# Fitting a minibinder to the helical surface of FlgN

The surface this binder covers is built mostly from helices, with aromatic and aliphatic side chains lying among polar and charged ones. It belongs to FlgN, a flagellar export chaperone from Thalassomonas. Nothing here is measured: every structure and every effect on binding is a prediction.

Target sequence: MNNVQQGLRGLVNGIKQDIIYYTRFQALLKEQQVAMQRHDSEKLLQVNQRHEKLYQVILAQAKKRKAILLKLGVSADNEGIEKVFNSLNHVSKGRVYELWQQLQQLTLDCQQQNDINGRLLAAQHELLNKLLHPQESGEYAPAMP

Starting binder, 78 residues: MSEEEFKEMAEEMIEELKELEEKSSGEAKEAIKKLIEELEEMLNEGDLIAREPYRVMFRIKYGKIRALIKKLKEELEK

A model of the two together, with the target as the first chain:
């Protein structure tokens, strides 16, 4: 009883935290786009460093979520979390599912923004090569698309 | 980058690293093993919430990893 209640509280709190982190992640992706469009190599480097820090936080949150789901006896994926939410009473299910849908929509929005940024990156290969090897233009691997 | 491009590029990179791992020894081998593990974690993540940060990070680091692979191939051919 206590372990199930604590697991549920942990899942909900984690979703609320991830909404905050993904809102920042979306903002950073938009800043990345602007920096690429302006050919601002210095800003792009700063934004990528901030992405790296936020990425680590999001990974830690994902590991915690997976551990909670396994402890609750479900699969450590979206199907498992939906099974947990479907077991809640009507009121609790509605509130939690709203948060979950919000997070999923943010994830999809970030995916679309990342696709845009990936296409920009491919077009701006020379700018990113300067970031990786700033002292000389040279023959090194192209920036990722 | 599309999800399909990410999968294709990561799988290709992992294959190259595995070939280099077999030819390497010592600290270089352990570094290559760790890089393979990180790429496999990225590629095998099925949770969309965790996967998108992996795709972004792969895109940011791709050029550096390609440069490392090229350097390793050159050293092993000597």

The binder's third helix makes most of the contacts, facing target residues such as Tyr22, Phe25, Tyr55 and Asn114. Each trial mutates the template, meaning the best binder so far, and is compared with it.

## Trial 1

Q: Glu38Ile in helix 2 and Ala67Leu in helix 3 replace residues without steady target contacts. Met57Gln replaces a helix 3 methionine lying against target His51, Glu52 and Tyr55. Is this variant predicted to bind worse?

A: No, better, and all three mutations enter the template. The binder shifts: Gln57 rests against target Glu52 and Tyr55, Ile38 grazes Tyr55, and Leu67 finds no steady partner. An amide may suit this partly polar patch, though no single mutation can take the credit.

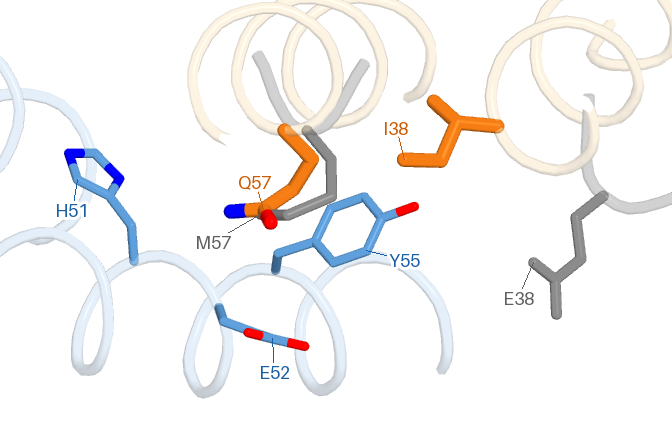
Met57Gln and Glu38Ile with target His51, Glu52 and Tyr55; old side chains are gray, new ones orange and target residues blue. These views use one predicted model apiece and draw its polar contacts as dashes; only those that persist from model to model count as bonds in the text.

## Trial 2

Q: Binder Met13, in helix 1, contacts target Leu127 and Leu131. In helix 3, Leu48 brushes target Asn78, while Arg59 hydrogen-bonds to target Gln32 and Asn114 and lies along Asn117, Gly118 and Leu121. What do Met13Leu, Leu48Phe and Arg59His do to predicted affinity?

A: They lower it. Leu13 meets target Pro142, but Phe48 and His59 make only glancing contacts. Histidine is probably too short to reproduce arginine's hydrogen bonds, although the other mutations may contribute.

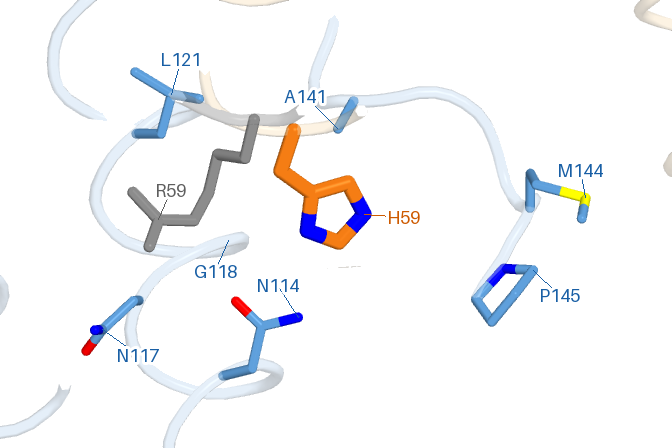
Arg59His with target Asn114, Asn117, Gly118 and Leu121.

## Trial 3

Q: Suppose our budget covers only variants expected to improve binding. Does Arg59Val, at the position bonded to target Gln32 and Asn114, qualify?

A: It doesn't; predicted binding falls sharply, and the binder cannot be placed reliably. This mutation isolates Arg59, whose reach and hydrogen-bond donors, both absent from valine, seem to anchor the helix.

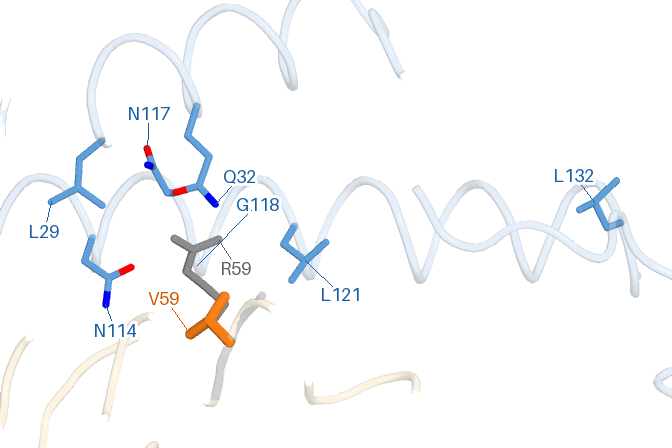
Arg59Val with target Gln32, Asn114 and Leu121.

## Trial 4

Q: Along helix 3, Arg55 skims target Gln111, Asn114, Leu131 and Leu132, Gln57 meets target Glu52 and Tyr55, and Tyr62 leans on target Leu128. Should we expect weaker binding from Arg55Val, Gln57Arg and Tyr62Ile?

A: Yes, far weaker, with no dependable model of the complex. Shape and charge change together along the binding helix, so the cause stays open.

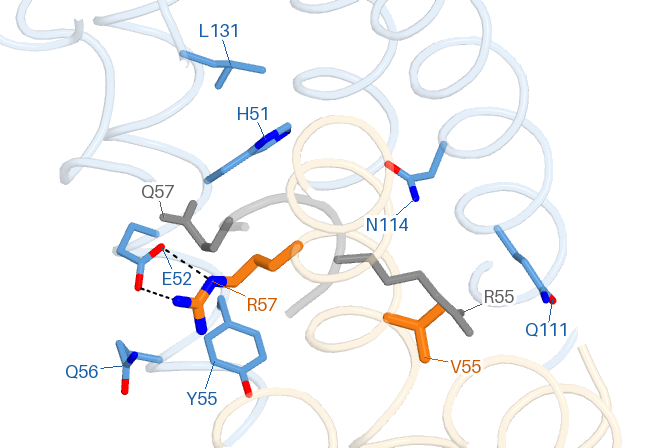
Arg55Val and Gln57Arg with target Glu52, Tyr55, Gln111 and Asn114.

## Trial 5

Q: Binder Glu16 in helix 1 and Glu41 in helix 2 lightly touch target Leu127 and Tyr55, respectively, and Tyr62 contacts target Leu128. How does predicted affinity respond to Glu16Asp, Glu41Arg and Tyr62Arg?

A: It drops steeply, and no convincing bound arrangement emerges. Trading an aromatic ring for a charge beside leucine could be costly, as could the charge reversal at binder position 41.

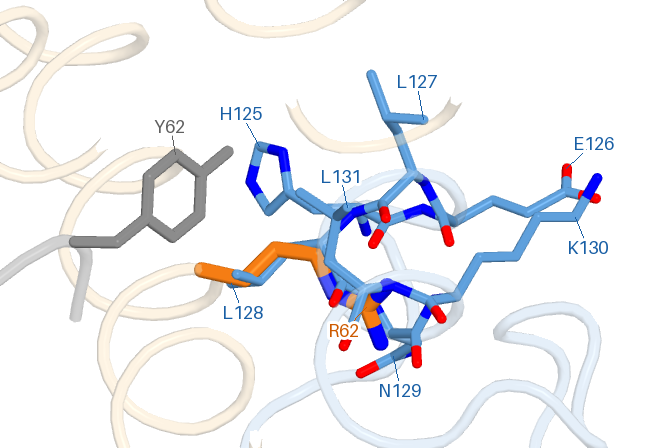
Tyr62Arg, overlaid on the template's pose, with target Leu127, Leu128 and Leu131.

## Trial 6

Q: Ile60Ala trims a helix 3 side chain that sits against target Asn48 and His51. If we pay only for predicted gains, does it make the cut?

A: No; computed binding is much weaker, and the binder's position becomes uncertain. Isoleucine's bulk probably supplies a close fit that a methyl group cannot, even with polar neighbours.

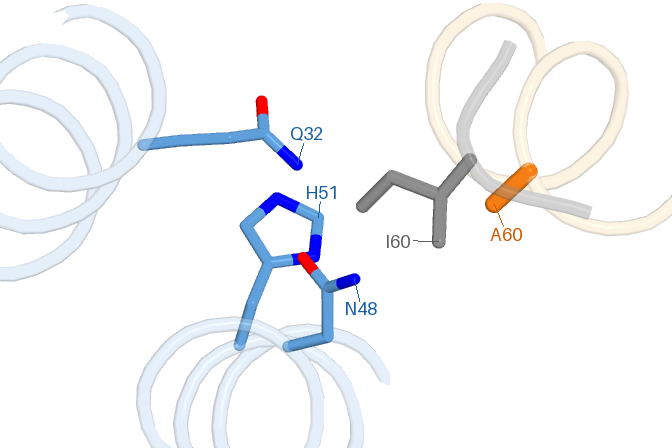
Ile60Ala with target Gln32, Asn48 and His51.

## Trial 7

Q: Now take Arg55Leu, Ile60Ser and Lys70Tyr, all in helix 3. Arg55 grazes the target around Gln111, Ile60 contacts target Asn48 and His51, and Lys70 has no steady partner. Will modelled binding suffer?

A: Yes, badly, leaving no trustworthy contacts to inspect. Serine, like alanine, removes bulk at binder position 60, which might be enough to explain the loss.

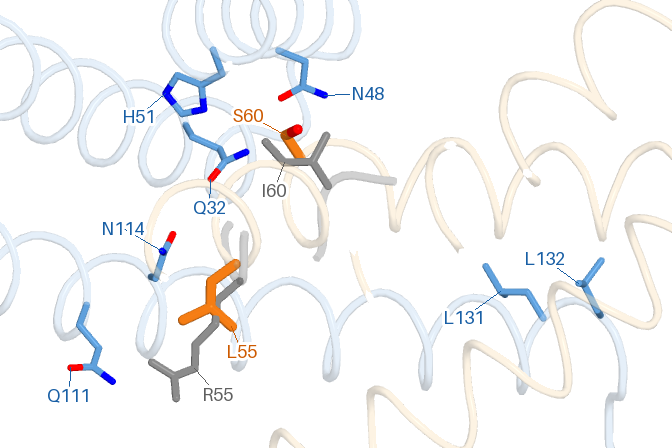
Arg55Leu and Ile60Ser with target Asn48, His51, Gln111 and Asn114.

## Trial 8

Q: Ile49, early in helix 3, nestles among target Tyr22, Trp100 and Leu103, its backbone bonded to Tyr22. Glu41 brushes target Tyr55, and Arg59 bonds to target Gln32 and Asn114. What do Glu41Arg, Ile49Val and Arg59Lys do to expected affinity?

A: They lower it greatly, and the binding mode is unresolved. Lysine keeps the charge but lacks arginine's branched set of donors, a plausible cause that cannot be separated from the other mutations.

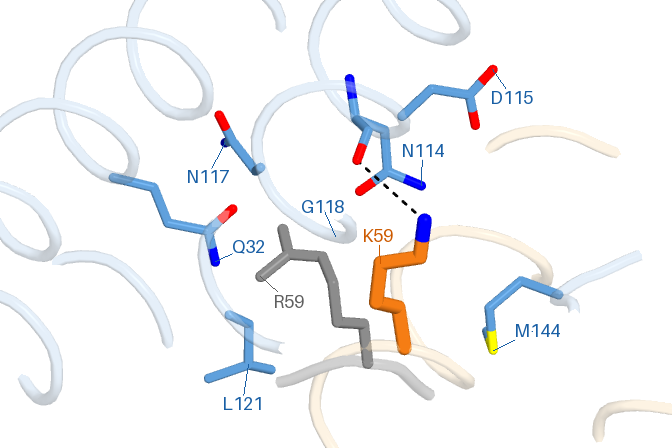
Arg59Lys with target Gln32, Asn114 and Asn117.

## Trial 9

Q: The binder's Glu52, in helix 3, lies against target Cys110 and Gln111. Does Glu52Ser earn a place in a budget reserved for predicted improvements?

A: It doesn't; modelled binding falls a long way, with no reliable placement. The glutamate has no salt bridge here, so its length may matter more than its charge.

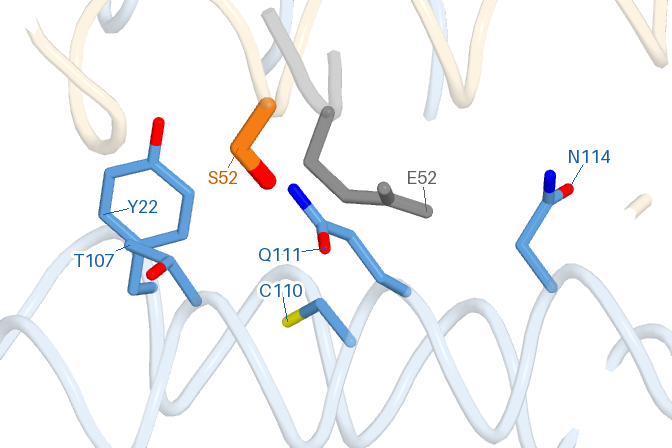
Glu52Ser with target Thr107, Cys110 and Gln111.

## Trial 10

Q: Glu52Asp, Arg59Lys and Ile60Val each preserve a chemical class. The original residues contact target Cys110 and Gln111, Gln32 and Asn114, and Asn48 and His51, respectively. Is binding predicted to get worse?

A: Yes, much worse, and the complex is poorly defined. Each replacement is smaller, suggesting that similar chemistry cannot make up for lost reach at one or more of these sites.

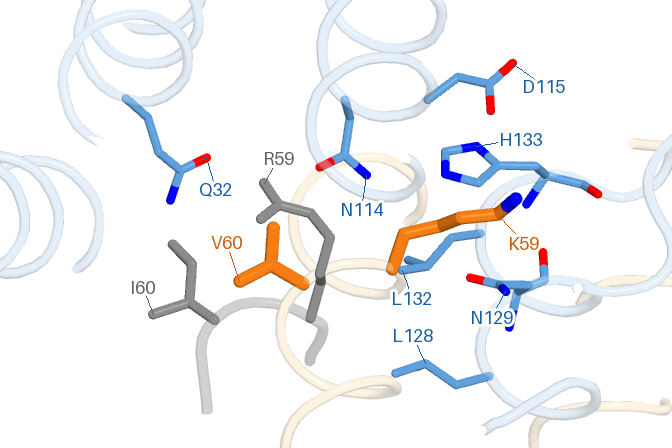
Arg59Lys and Ile60Val, overlaid on the template's pose, with target Gln32, Asn114 and Asp115.

## Trial 11

Q: Binder Phe6, in helix 1, grazes target Leu131. Asp47, in the loop before helix 3, forms a salt bridge with target Arg65, and Phe58 rests on target Leu128. Where do Phe6Tyr, Asp47Glu and Phe58Leu take predicted affinity?

A: Far down, with no credible docking arrangement. A longer acid may misalign the salt bridge, or leucine may fill less space than the ring it replaces.

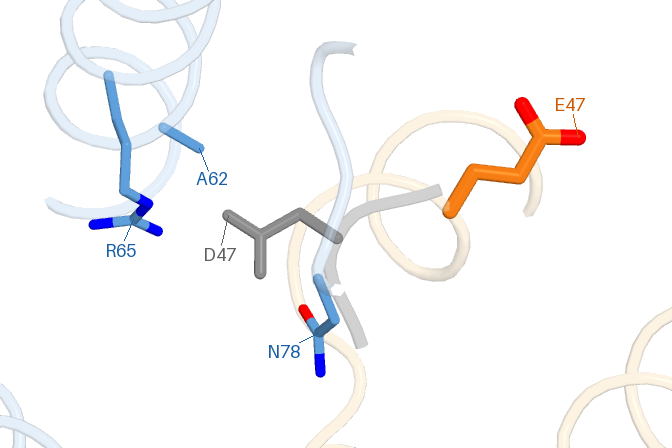
Asp47Glu, overlaid on the template's pose, with target Ala62, Arg65 and Asn78.

## Trial 12

Q: Leu48 brushes target Asn78, Phe58 contacts target Leu128, and Arg59 bonds to target Gln32 and Asn114. Would the predictions justify spending on Leu48Met, Phe58Tyr and Arg59Leu together?

A: No; expected binding is far poorer, and the binder has no clear position. Leucine's side chain cannot hydrogen-bond, which fits the other losses at binder position 59 without clearing the accompanying mutations.

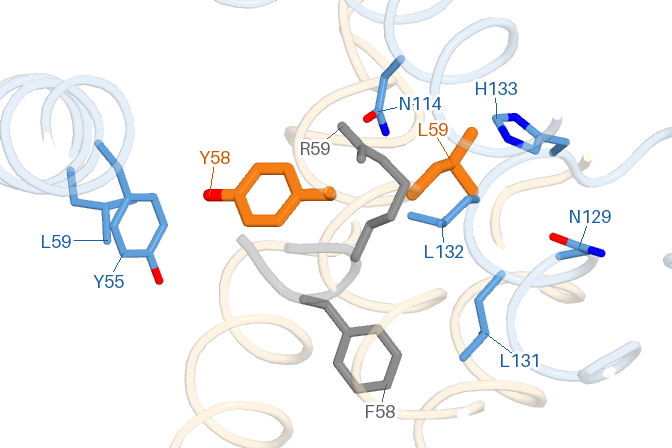
Arg59Leu and Phe58Tyr, overlaid on the template's pose, with target Tyr55, Asn114 and Leu132.

## Trial 13

Q: Arg66Gln removes a charge late in helix 3, where the arginine only skims target Leu121, Ala122 and His125. Is the variant expected to bind worse?

A: Yes, worse. Gln66 settles against target His125 and binder Arg55 gains a salt bridge to target Asp115, but binder Arg59 loses its hold on target Gln32 and Asn117. The cost may therefore be indirect.

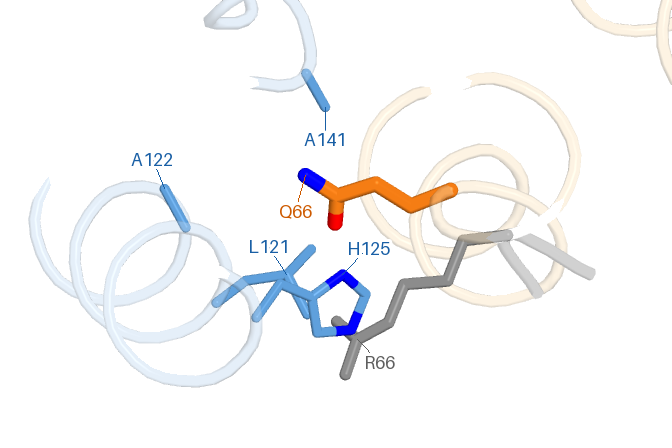
Arg66Gln with target Leu121, Ala122 and His125.

## Trial 14

Q: Val56, in helix 3, sits against target Phe25, Leu29 and Asn114. It is flanked by binder Glu52, on target Cys110 and Gln111, and Arg59, bonded to target Gln32 and Asn114. What do Glu52Met, Val56Ile and Arg59Glu do to computed affinity?

A: They cut it severely, and no bound structure can be trusted. Replacing arginine's donors with an acid is the leading suspect, so we learn little about the other two positions.

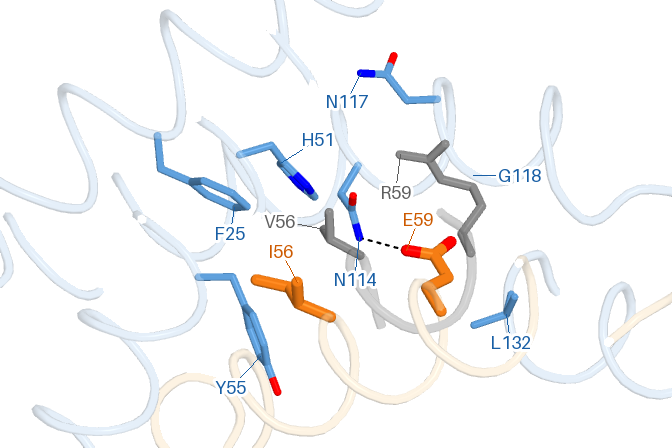
Arg59Glu and Val56Ile with target Phe25, Asn114 and Asn117.

## Trial 15

Q: The binder's loop residue Gly46 grazes target Asp77 and Asn78. In helix 3, Pro53 contacts target Tyr22, Phe25, Tyr55 and Ile58, and Tyr54 lies on target Tyr55 and Leu59. Do Gly46Thr, Pro53Ala and Tyr54His qualify for our budget?

A: They qualify; predicted binding goes up, and all three join the template. The binder repositions, and Thr46 hydrogen-bonds to the backbone of target Ala76. Ala53 touches target Phe25 and Tyr55 and bonds through its backbone to Tyr22. His54 keeps tyrosine's partners and adds a hydrogen bond to target Tyr55.

Elsewhere, binder Met1 gains backbone bonds to target Asn114 and Asp115, while binder Lys61 loses a salt bridge to target Glu52. The added hydrogen bonds plausibly explain the gain, but credit belongs to the set.

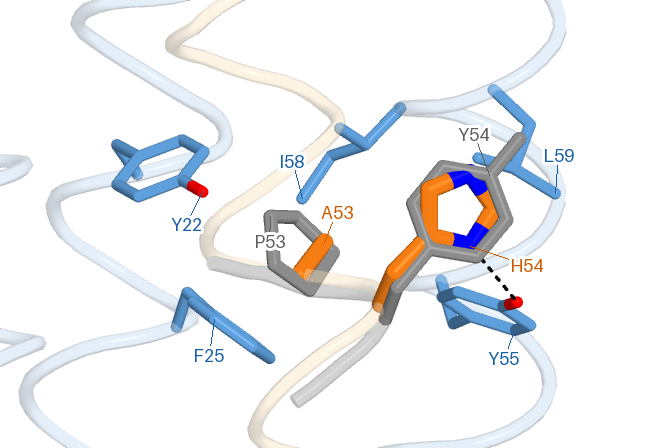
Pro53Ala and Tyr54His with target Tyr22, Phe25, Tyr55 and Leu59.

## Trial 16

Q: In this template's third helix, Ala50 brushes target Ile58, Leu59 and Ala62, Ala53 bonds to target Tyr22, and Gln57 hydrogen-bonds to target His51 and Glu52. Will Ala50Glu, Ala53Ser and Gln57Met weaken predicted binding?

A: Yes, greatly. Glu50 contacts target Ala62, Ser53 keeps only target Tyr55, and Met57 touches glutamine's partners without hydrogen-bonding to them. Lost bonds and polar groups placed against a largely nonpolar patch are both likely contributors.

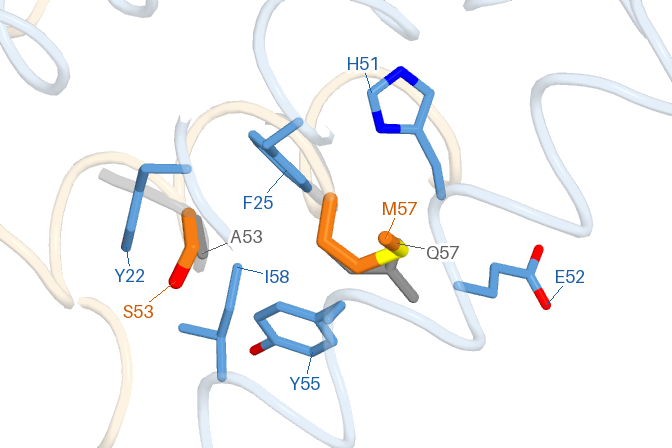
Ala53Ser and Gln57Met with target Tyr22, His51, Glu52 and Tyr55.

## Trial 17

Q: Binder Val56 now contacts target Phe25, Leu29, His51 and Asn114. What does Val56Met do to predicted affinity?

A: It raises it, and Met56 enters the template. Methionine keeps target Phe25 and Asn114 and trades Leu29 and His51 for Tyr22, Cys110 and Gln111. Nearby, binder Glu52 moves from target Cys110 to Thr107 and rearranges its hydrogen bonds with Gln111. The longer, flexible side chain probably spans the gap between two target helices better than valine does.

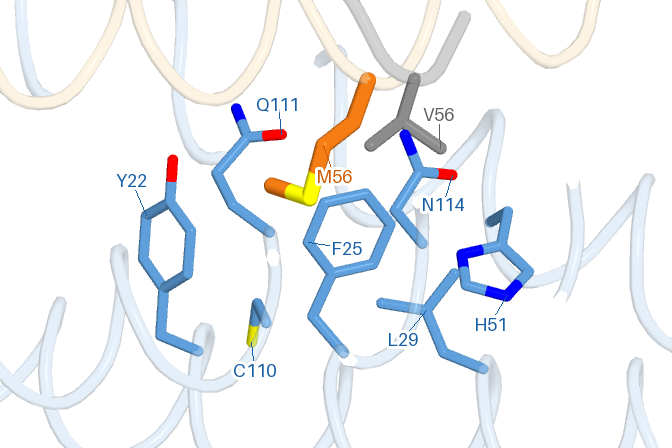
Val56Met with target Tyr22, Phe25, Cys110, Gln111 and Asn114.

## Trial 18

Q: Binder Arg66 has no steady target contact in this template. Is Arg66Phe worth ordering if we want stronger predicted binding?

A: It isn't; predicted binding goes down. Phe66 rests on target His125, but the backbones of binder Met1 and Glu52 lose their bonds to target Asp115 and Gln111, respectively. As with glutamine here, a local contact seems to come at the expense of others.

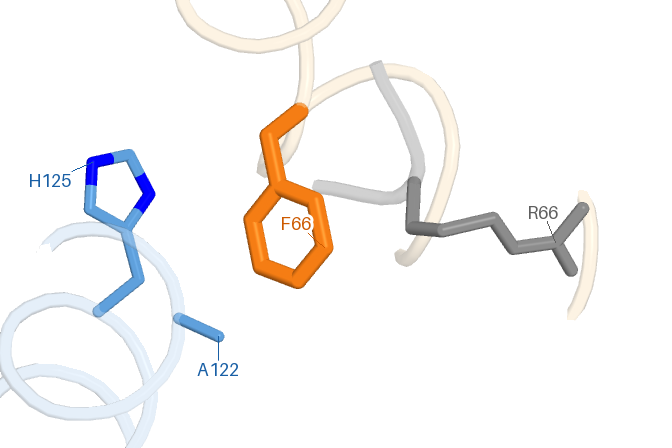
Arg66Phe, with the template overlaid on the variant's pose, beside target Ala122 and His125.

## What FlgN wants from a binder

The best design comes from trial 17 and carries Glu38Ile, Gly46Thr, Pro53Ala, Tyr54His, Val56Met, Met57Gln and Ala67Leu. It is predicted to bind far better than the starting binder, with a confidently modelled interface.

Final sequence: MSEEEFKEMAEEMIEELKELEEKSSGEAKEAIKKLIEILEEMLNETDLIAREAHRMQFRIKYGKIRLLIKKLKEELEK

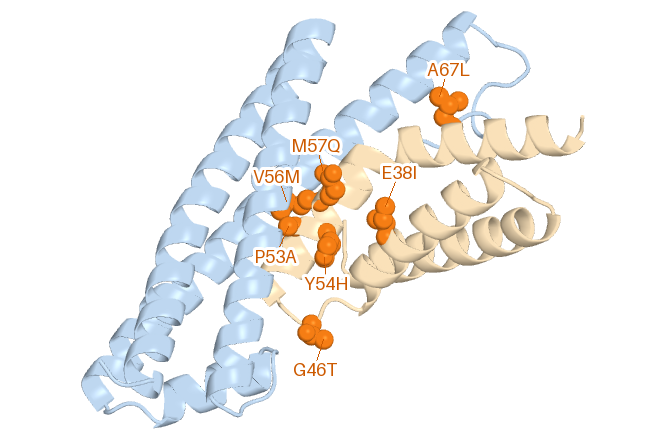
The final complex, with the target pale blue, the binder pale orange and side chains that differ from the start as orange spheres.

The predictions favor a helix with a nonpolar centre. Binder Ile49 fits against target Tyr22, Trp100 and Leu103, small Ala53 sits by target Tyr22 and Tyr55, and flexible Met56 reaches from target Phe25 to Gln111. Of the retained mutations, only Val56Met is shown to help by itself.

Around that centre, they favor well-placed polar groups: above all binder Arg59, bonding to target Gln32 and Asn114, and the long binder Glu52 against target Gln111. With less direct support, His54 bonds to target Tyr55, Gln57 to target Glu52, and Thr46 to target Ala76, while the loop acids Glu45 and Asp47 pair with target Lys66 and Arg65.

On the binder, the predictions argue against replacing Arg59, shortening Glu52, or shrinking Ile60, even though that isoleucine has no steady contact in the final model. They also disfavor making positions 50 and 53 polar while removing the amide at 57, and exchanging Arg66 for glutamine or phenylalanine, which gain a contact at the edge while hydrogen bonds elsewhere are lost.